How does a binder grip a surface where charged and oily side chains lie side by side? The target, a DUF7674 family protein from Kitasatospora, offers a mostly helical site that mixes acids and bases with alanines and aromatic rings. Covering nonpolar surface is generally favorable, while taking water away from a charge has a cost that new interactions must repay.

Target sequence: MSRPDWVERLFSVDPILGEDDADLGITLLLARIGTNFSSNIHSIPRESQREILGIAEEVLESGDEEEKAAIATGFLEEILKAWDEGFDLKSLWEFVGPRSRSFCLDWNEFSGVASPEWMHQGQ

Starting nanobody sequence: QVQLQESGGGLVQAGGSLRLSCAKSGRTSDINRMGWFRQAPGKEREFVAAIRWLGGSTNYADSVKGRFTILRDKGMNTAYLQMNSLEPEDTAVYYCAAAYYDVNDNRLIYFWGQGTQVTVSS

Backbone model:
């Protein structure tokens, strides 16, 4: 039992997220998924974007410590890195859940990156 | 608990260089990021630079880009700020900061050093 069930769920949403790699720890695996997600966003249907971000929020709500850290400091941090480099996070912000949003705001604050008005809205 | 100890501050002439060090000790395995902030007299504390502990990616304030470099040595649990081409406007107390992600509260928790004075004379 090397991976939580939700990791398999993520990969099943869209093959563009890649494949499991047993040589990677879960945090680095989730960073790779974040890279594939952001780099190929135009190839991922909106319903799948919602499902992927929904799984991330579910894990932040009910995962164990390692799982929550993998989502936050692997997946979400990589998406924020992509956003700093031009990724259109605004267009999918409505799918980003409240715990995920809170992490994005905290991360931007520590990193010296101004959070735009649209990141403060909702939830 | 995490403790941060800055060193390397001092007096330097304009155009000169200094290297600040910040050693972290205690329960350091959860630290995701380290950075530097500074506070000049009569001004608010401002961000200078940060580095992702595992991946090594960096961010800089616009005012220091090209002059300052943040580095880390994972084996020594130490972050460094190499400051080149120093200007009198860089005069401030420099604070090391470390952050960890608190999974239970879904928050970044900050730890601060005591500060080290950097004074740049003309």
């Amino acid at each position: 039992m090397s991976r939580p069930d939700w990791v398999e769920r993520l990969f099943s949403v869209d093959p563009i997220l890649g494949e499991d790699d047993a040589d990677l720890g879960i945090t680095l695996l989730l960073a790779r998924i974040g890279t594939n997600f952001s780099s190929n966003i135009h190839s991922i249907p909106r319903e799948s974007q919602r499902e992927i971000l929904g799984i991330a929020e579910e894990v932040l709500e009910s995962g164990d410590e390692e799982e929550k850290a993998a989502i936050a400091t692997g997946f979400l941090e990589e998406i924020l890195k992509a956003w700093d480099e031009g990724f259109d996070l605004k267009s999918l912000w409505e799918f980003v859940g409240p715990r995920s949003r809170s992490f994005c705001l905290d991360w931007n604050e520590f990193s010296g990156v101004a959070s735009p008005e649209w990141m403060h809205q909702g939830q | 608990q995490v403790q941060l100890q800055e060193s390397g501050g001092g007096l330097v002439q304009a155009g000169g260089s200094l290297r600040l060090s910040c050693a972290k000790s205690g329960r350091t395995s959860d630290i995701n990021r380290m950075g530097w902030f500074r506070q000049a007299p009569g001004k608010e504390r401002e961000f200078v630079a940060a580095i992702r502990w595992l991946g090594g990616s960096t961010n800089y304030a616009d005012s220091v880009k090209g002059r300052f470099t943040i580095l880390r040595d994972k084996g020594m649990n130490t972050a460094y700020l190499q400051m080149n081409s120093l200007e009198p406007e860089d005069t401030a107390v420099y604070y090391c900061a470390a952050a960890y992600y608190d999974v239970n509260d879904n928050r970044l928790i900050y730890f601060w050093g005591q500060g080290t004075q950097v004074t740049v004379s003309s």

All structures and binding effects here are predicted, and none is measured. Numbering is sequential along each chain, without an antibody scheme, and CDR1, CDR2 and CDR3 are the nanobody's binding loops. Each variant is built on and compared with the current lead, the best design so far.

## Variant 1: CDR3

What does V103W do to affinity for the target?

Result: It reduces predicted affinity, and the starting design stays. The binder's V103 rests against target E65, K68 and A69. With tryptophan, the binder cannot be placed reliably, so the new contacts are unknown. The double ring may be too large for a position so close to the helix.

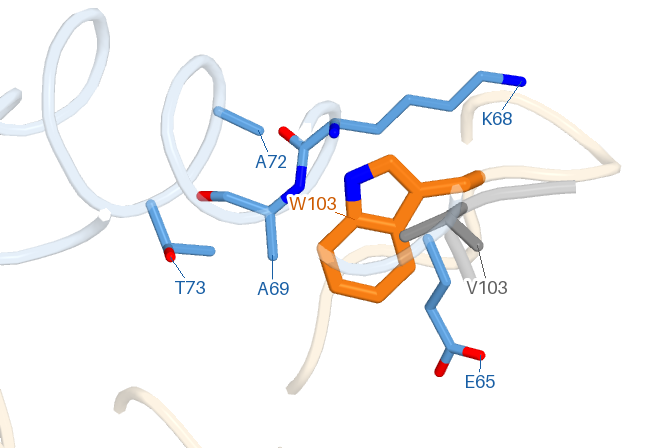
V103W near target E65, K68 and A69, with the old side chain gray, the new one orange and target residues blue. Each close-up shows one of several predicted models, with close polar atoms joined by dashes; the description keeps to bonds found in a majority of the models.

## Variant 2: all three loops

Do R33Y, R52Y, N104D and L108F together improve, impair or maintain binding?

Result: They are expected to impair it, and none is kept. In the current lead, binder R33 touches target W107 and F110, and R52 forms salt bridges with target E77 and E78. N104 grazes target E65 and R99, while L108 meets target D106 and W107. The variant has no dependable bound structure. Tyrosine cannot form salt bridges, which is one possible cost among several.

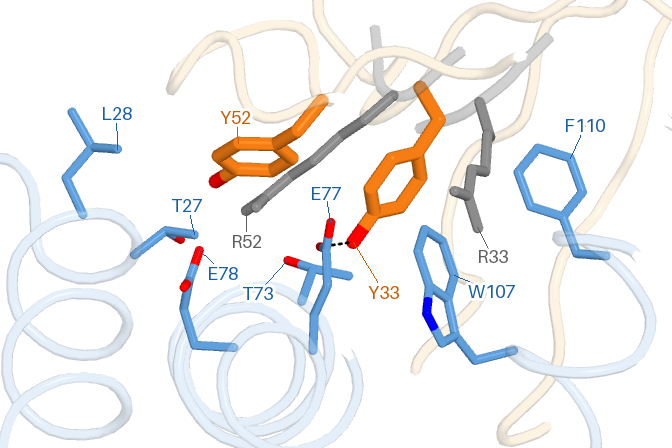
R33Y and R52Y with target E77, E78, W107 and F110.

## Variant 3: the end of CDR3

What is the binding outcome of Y110F?

Result: A predicted improvement, making this the current lead. The binder's Y110 lies against the target's own F110. Phenylalanine keeps that contact and adds target E109, perhaps because the ring settles more easily without its hydroxyl. Elsewhere, binder R33, A97 and Y101 gain contacts with target E77, F110 and K68, respectively.

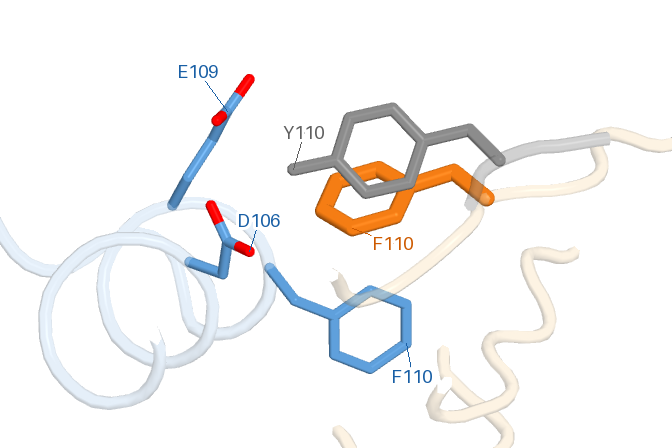
Binder Y110F beside target D106, E109 and F110.

## Variant 4: CDR1 and CDR3

Do N32V and V103A give better affinity than the current lead has?

Result: Yes, computed affinity is better, and both carry forward. Binder position 32 touches target T73 before and after. A103 keeps valine's contacts with target E65 and K68 and adds a hydrogen bond from its backbone to K68. Binder N106 shifts its hydrogen bond from the backbone of target R99 to that of L60. The smaller alanine may let CDR3 sit closer, though either mutation could supply the gain.

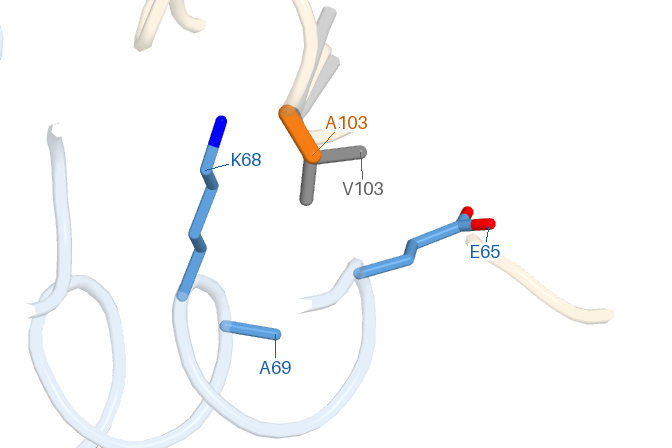
V103A beside target E65, K68 and A69.

## Variant 5: an aspartate and a leucine

What do D30E and L108F do to affinity?

Result: They sharply reduce modelled affinity and are dropped. Binder D30, in CDR1, sits near the like charge of target E65. In CDR3, L108 now nestles against target F103, D106 and W107, with its backbone hydrogen-bonded to D106. The variant's placement is uncertain. A rigid ring may crowd leucine's space, or the longer acid may increase repulsion.

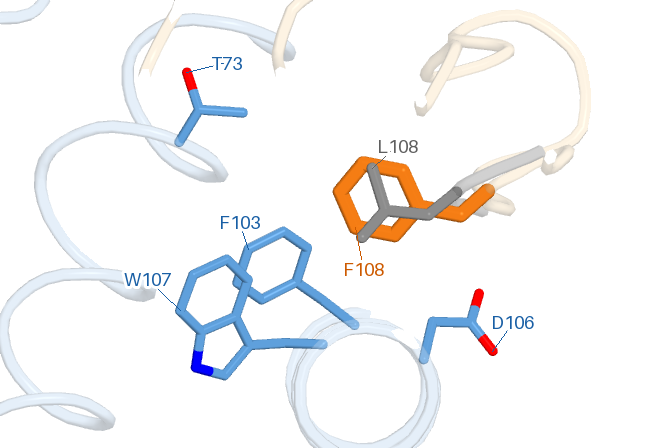
L108F among target F103, D106 and W107.

## Variant 6: two leucines

Would you expect L54S and L108W to improve, impair or maintain binding?

Result: They are predicted to impair it greatly, so the current lead stands. Binder L54, in CDR2, touches target T27, and serine offers less nonpolar surface. Tryptophan adds considerable bulk where L108 meets target F103, D106 and W107. Crowding is again plausible, but no trustworthy complex emerges to show it.

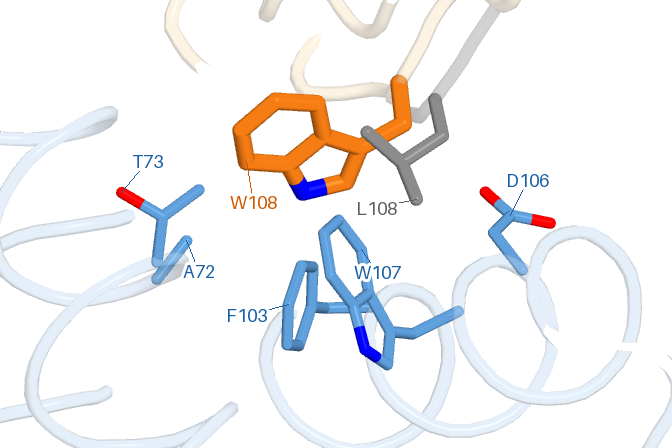
L108W with target T73, F103, D106 and W107.

## Variant 7: a CDR3 asparagine

How does binding turn out with N106V?

Result: A large predicted reduction, and asparagine stays. Binder N106 touches target L60 and R99 and hydrogen-bonds to the L60 backbone. Valine's contacts cannot be assigned with confidence. Its side chain cannot make that bond, but its branching next to the backbone may also distort the loop, so the bond is not necessarily the explanation.

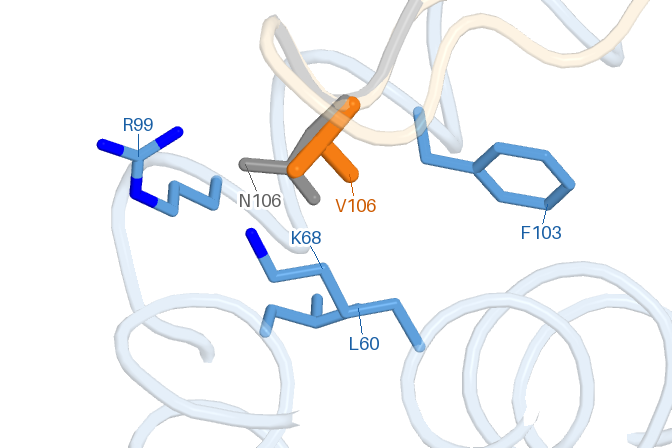
N106V near target L60 and R99.

## Variant 8: along CDR3

Do A99W, Y101D, A103E and N106L improve on the current lead's affinity?

Result: No, predicted affinity is far poorer, and all are discarded. Binder A99 touches target F110, Y101 covers target K68, A69, A72, T73 and F103, A103 meets target E65 and K68, and N106 meets target L60 and R99. Where the variant sits is unclear. Placing an acid on a largely nonpolar patch and enlarging both alanines could each be costly.

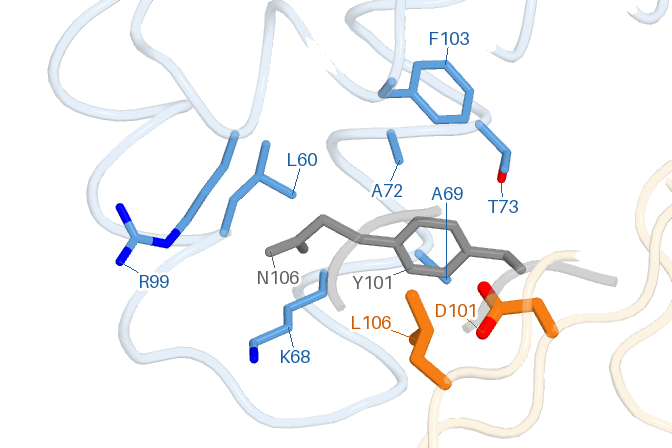
N106L and Y101D laid onto the earlier design's pose, with target L60, A69, A72, R99 and F103.

## Variant 9: lightly contacting positions

What happens to affinity with G35R, G55R, N59D and A98V?

Result: Computed affinity falls, and none is kept. All the original residues only brush the target. In CDR1, R35 now contacts target F110 and hydrogen-bonds to target S111. In CDR2, R55 and D59 form salt bridges with target E78 and K81, respectively, while V98 in CDR3 still only skims target F110. However, binder framework residue F47 loses target S111 and G112. That loss, or the cost of burying charges, may outweigh the new bonds.

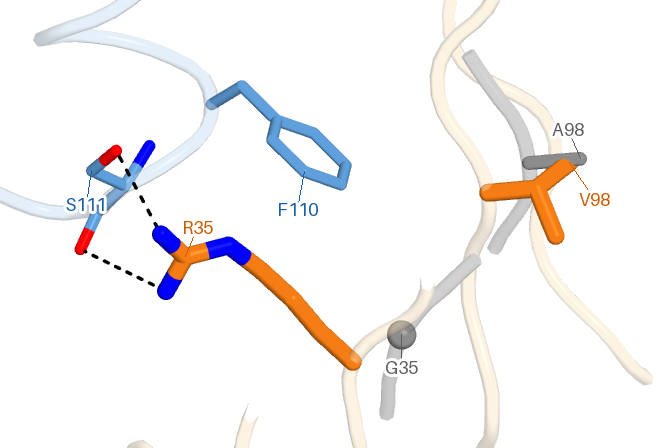
G35R and A98V with target F110 and S111.

## Variant 10: interface residues in two loops

Are R33K, Y101F and N106P likely to improve, impair or maintain binding?

Result: They roughly maintain predicted binding, and the current lead stays. Binder K33 keeps target W107 and F110 but loses arginine's salt bridge to target E77. F101 retains tyrosine's contacts except target T73. P106 touches target L60 and R99 without asparagine's hydrogen bond, while binder R52 gains one to the target T73 backbone. The lost interactions may be dispensable, or gains may offset them.

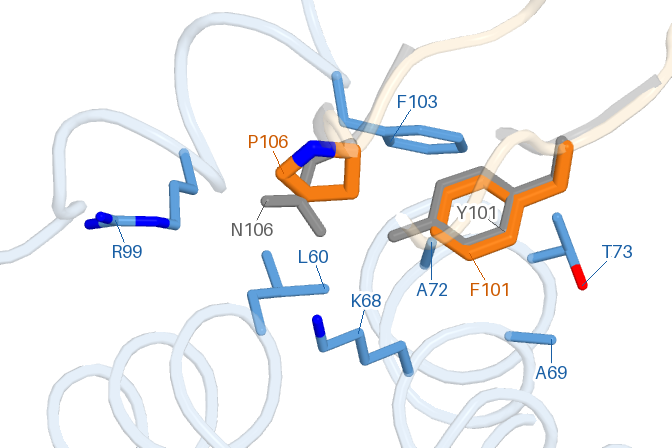
Y101F and N106P with target L60, A72, T73, R99 and F103.

## Variant 11: a CDR2 serine

What is the outcome for binding of S57D?

Result: No meaningful shift is predicted, and serine remains. Binder S57 hydrogen-bonds to target K81. Aspartate makes this a salt bridge but also lies near the negative charge of target E78, so attraction and repulsion may cancel.

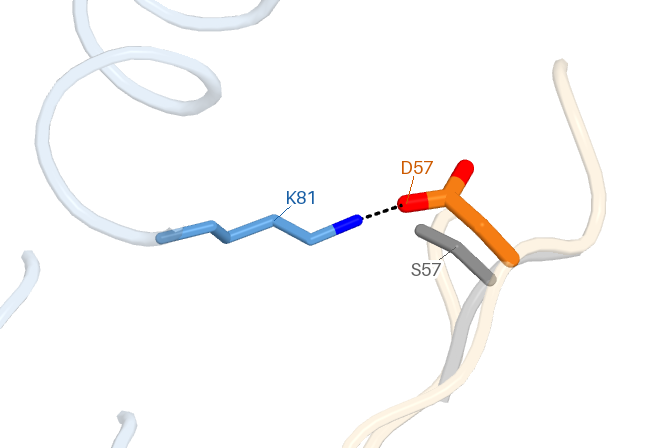
S57D beside target K81.

## Variant 12: an arginine and an alanine

Do R33I and A98G give this binder better affinity than the current lead?

Result: No, modelled affinity is about equal, and neither is adopted. Binder I33 keeps target W107 and F110 while giving up the salt bridge to target E77. Position 98 hardly reaches target F110 either way. This suggests that binder position 33 does not need a charge.

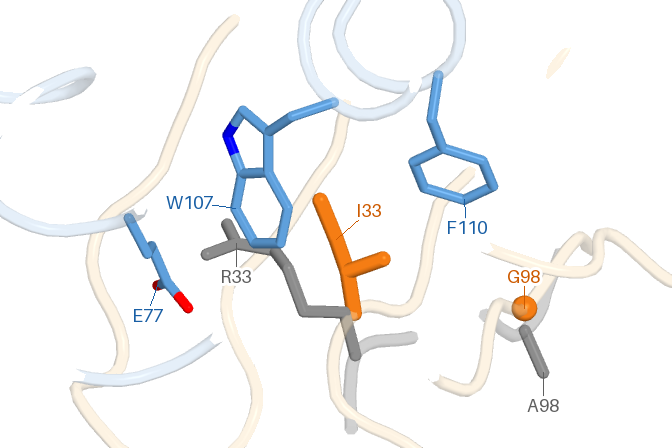
R33I and A98G with target E77, W107 and F110.

## Variant 13: CDR1

What does R33Q alone do to affinity?

Result: It raises predicted affinity and joins the current lead. Glutamine also keeps target W107 and F110 without the salt bridge. Binder V32 and R52 gain target W107, and N59 hydrogen-bonds to the target S111 backbone. Meanwhile, V32, R52 and L54 lose packing against target T73, E77 and T27, respectively. A neutral, polar side chain may suit the rim of these aromatic rings, though its own contacts do not explain the gain.

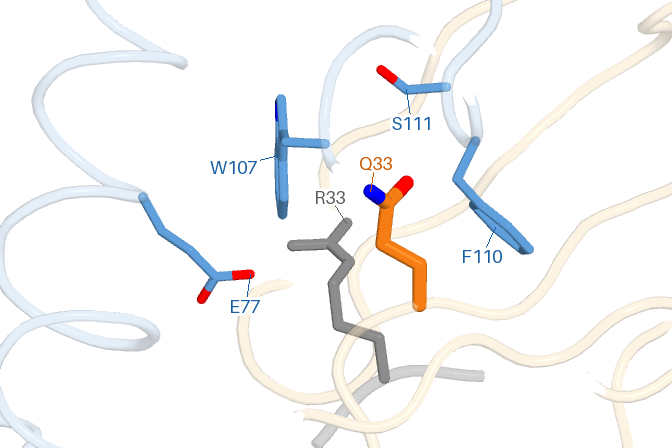
R33Q beside target E77, W107, F110 and S111.

## Variant 14: a CDR3 tyrosine

Does Y101N improve, impair or maintain binding?

Result: It is expected to impair binding severely and is dropped. Binder Y101 spreads across target K68, A69, A72, T73 and F103. With asparagine, no convincing bound arrangement is found. A short amide probably cannot cover the nonpolar surface that the ring does.

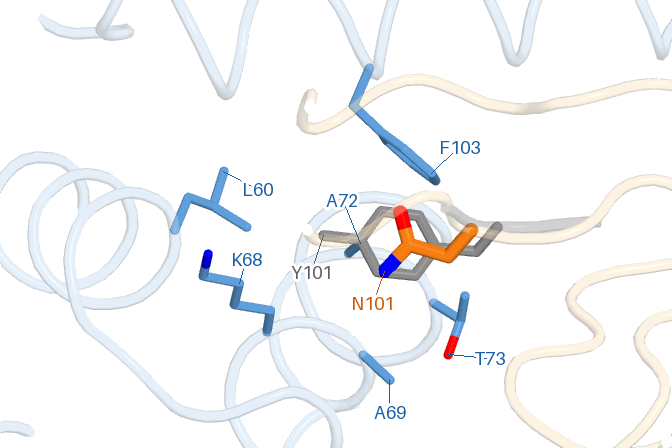
Y101N with target K68, A69, A72, T73 and F103.

## Variant 15: a mutation in each loop

What is the binding outcome of M34D, W53R and Y101F?

Result: A computed improvement, and all carry forward. Binder F101 keeps all of tyrosine's partners, so the hydroxyl appears unnecessary. Position 34 still only grazes target F110, and position 53 has no consistent contact before or after. Binder V32 and R52 regain packing against target T73 and E77, respectively, while A50 loses target F110. These contacts do not identify which mutation helps.

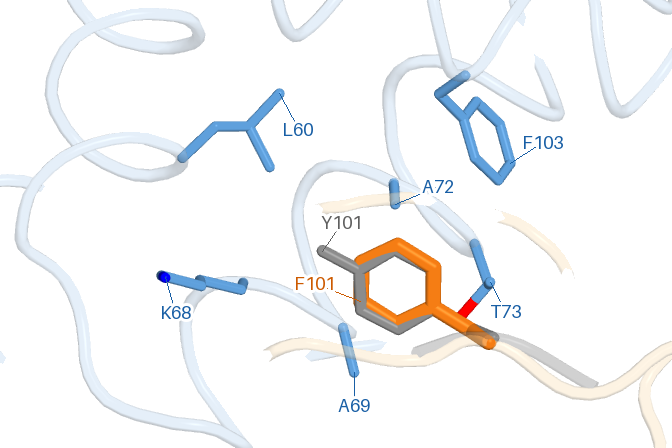
Y101F with target K68, A69, A72, T73 and F103.

## Variant 16: both sides of CDR3

Is affinity better with A98L and R107K than in the current lead?

Result: No, it is predicted to be poorer, and neither is kept. Binder K107 preserves arginine's packing and salt bridge with target D106, and L98, like alanine, scarcely meets target F110. The contacts leave this decline unexplained.

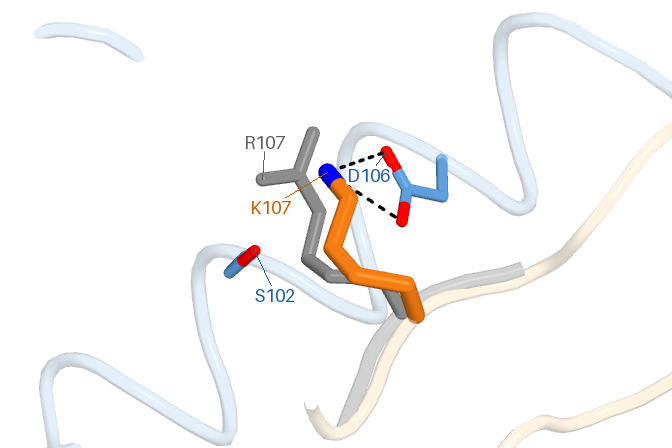
R107K beside target S102 and D106.

## Variant 17: CDR1 and the middle of CDR3

How do D30N, N104E, D105T and N106P affect affinity?

Result: They raise modelled affinity, and this becomes the current lead. Binder N30 gains a faint contact with target E65, position 104 loses one with target K68, and position 105 has no steady partner. P106 keeps target L60 and R99 without the hydrogen bond, and binder R107 shifts its packing from target D106 to S102. Proline may stiffen the loop, and removing an acid near target E65 may help, but neither effect is isolated.

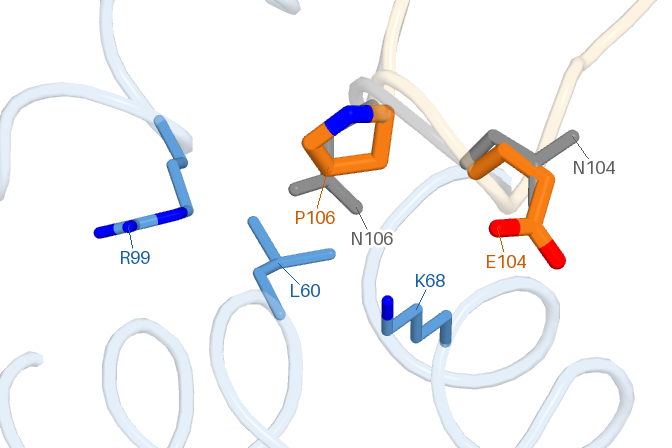
N106P and N104E with target L60, K68 and R99.

## Variant 18: CDR2 and CDR3

Would L54S, A99P, P106N and L108F improve, impair or maintain binding?

Result: They greatly impair predicted binding, and none is kept. Binder S54 nearly loses leucine's contact with target L28, while P99 keeps target F110. N106 recovers the hydrogen bond to target L60 but loses proline's packing. F108 keeps leucine's neighbors without the backbone hydrogen bond to target D106. Binder V32 and R52 also lose target W107. The larger residue at 108 may displace the loop, though the other mutations could contribute.

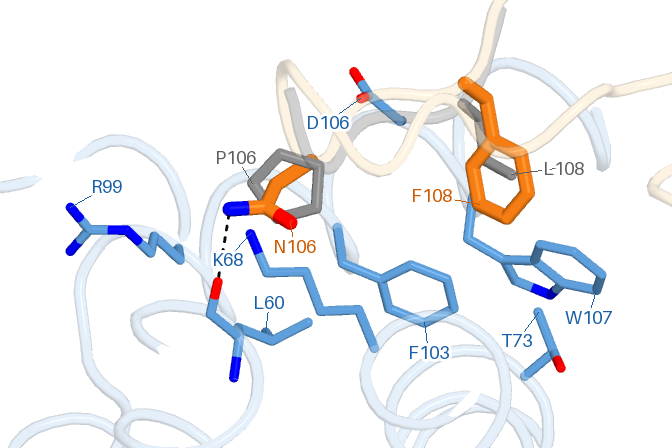
L108F and P106N with target L60, R99, F103, D106 and W107.

## What does this target want?

The best design is variant 17, predicted to bind far better than the start, with a confidently modelled interface. It carries D30N, N32V, R33Q, M34D, W53R, Y101F, V103A, N104E, D105T, N106P and Y110F.

Final sequence: QVQLQESGGGLVQAGGSLRLSCAKSGRTSNIVQDGWFRQAPGKEREFVAAIRRLGGSTNYADSVKGRFTILRDKGMNTAYLQMNSLEPEDTAVYYCAAAYFDAETPRLIFFWGQGTQVTVSS

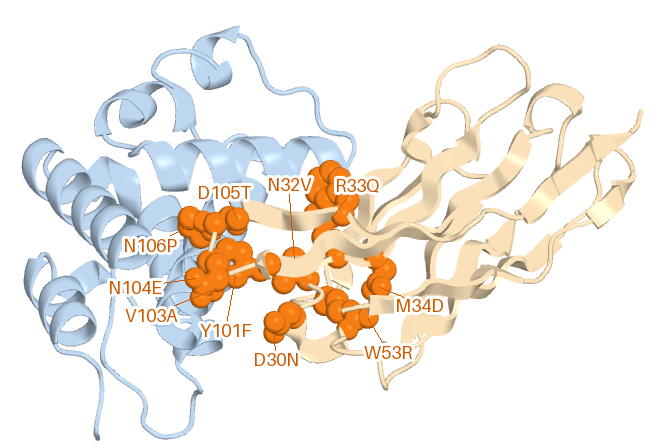
The whole final complex, with the target pale blue, the binder pale orange and side chains that differ from the start as orange spheres.

The predictions favor a close, largely nonpolar fit around the target's aromatic residues. Binder F37, A50, A97, A99 and F110 surround target F110, while binder V32 and Q33 cover target W107. Single mutations support phenylalanine over tyrosine at binder position 110 and glutamine over arginine at 33.

Along CDR3, they favor an aromatic ring at 101, a small residue at 103 and leucine at 108. Every variant with an aromatic residue at 108 fares worse, although each carries other mutations. Position 106 accommodates asparagine or proline, whereas valine is strongly disfavored.

Around this core, binder R27 pairs with target E65, R52 with target E77 and E78, and R107 with target D106. The predictions favor keeping these arginines, but the variants that introduce salt bridges from binder positions 55, 57 or 59 show no gain. Above all, they argue against a small polar residue at binder position 101 and against bulky rings at 103 or 108.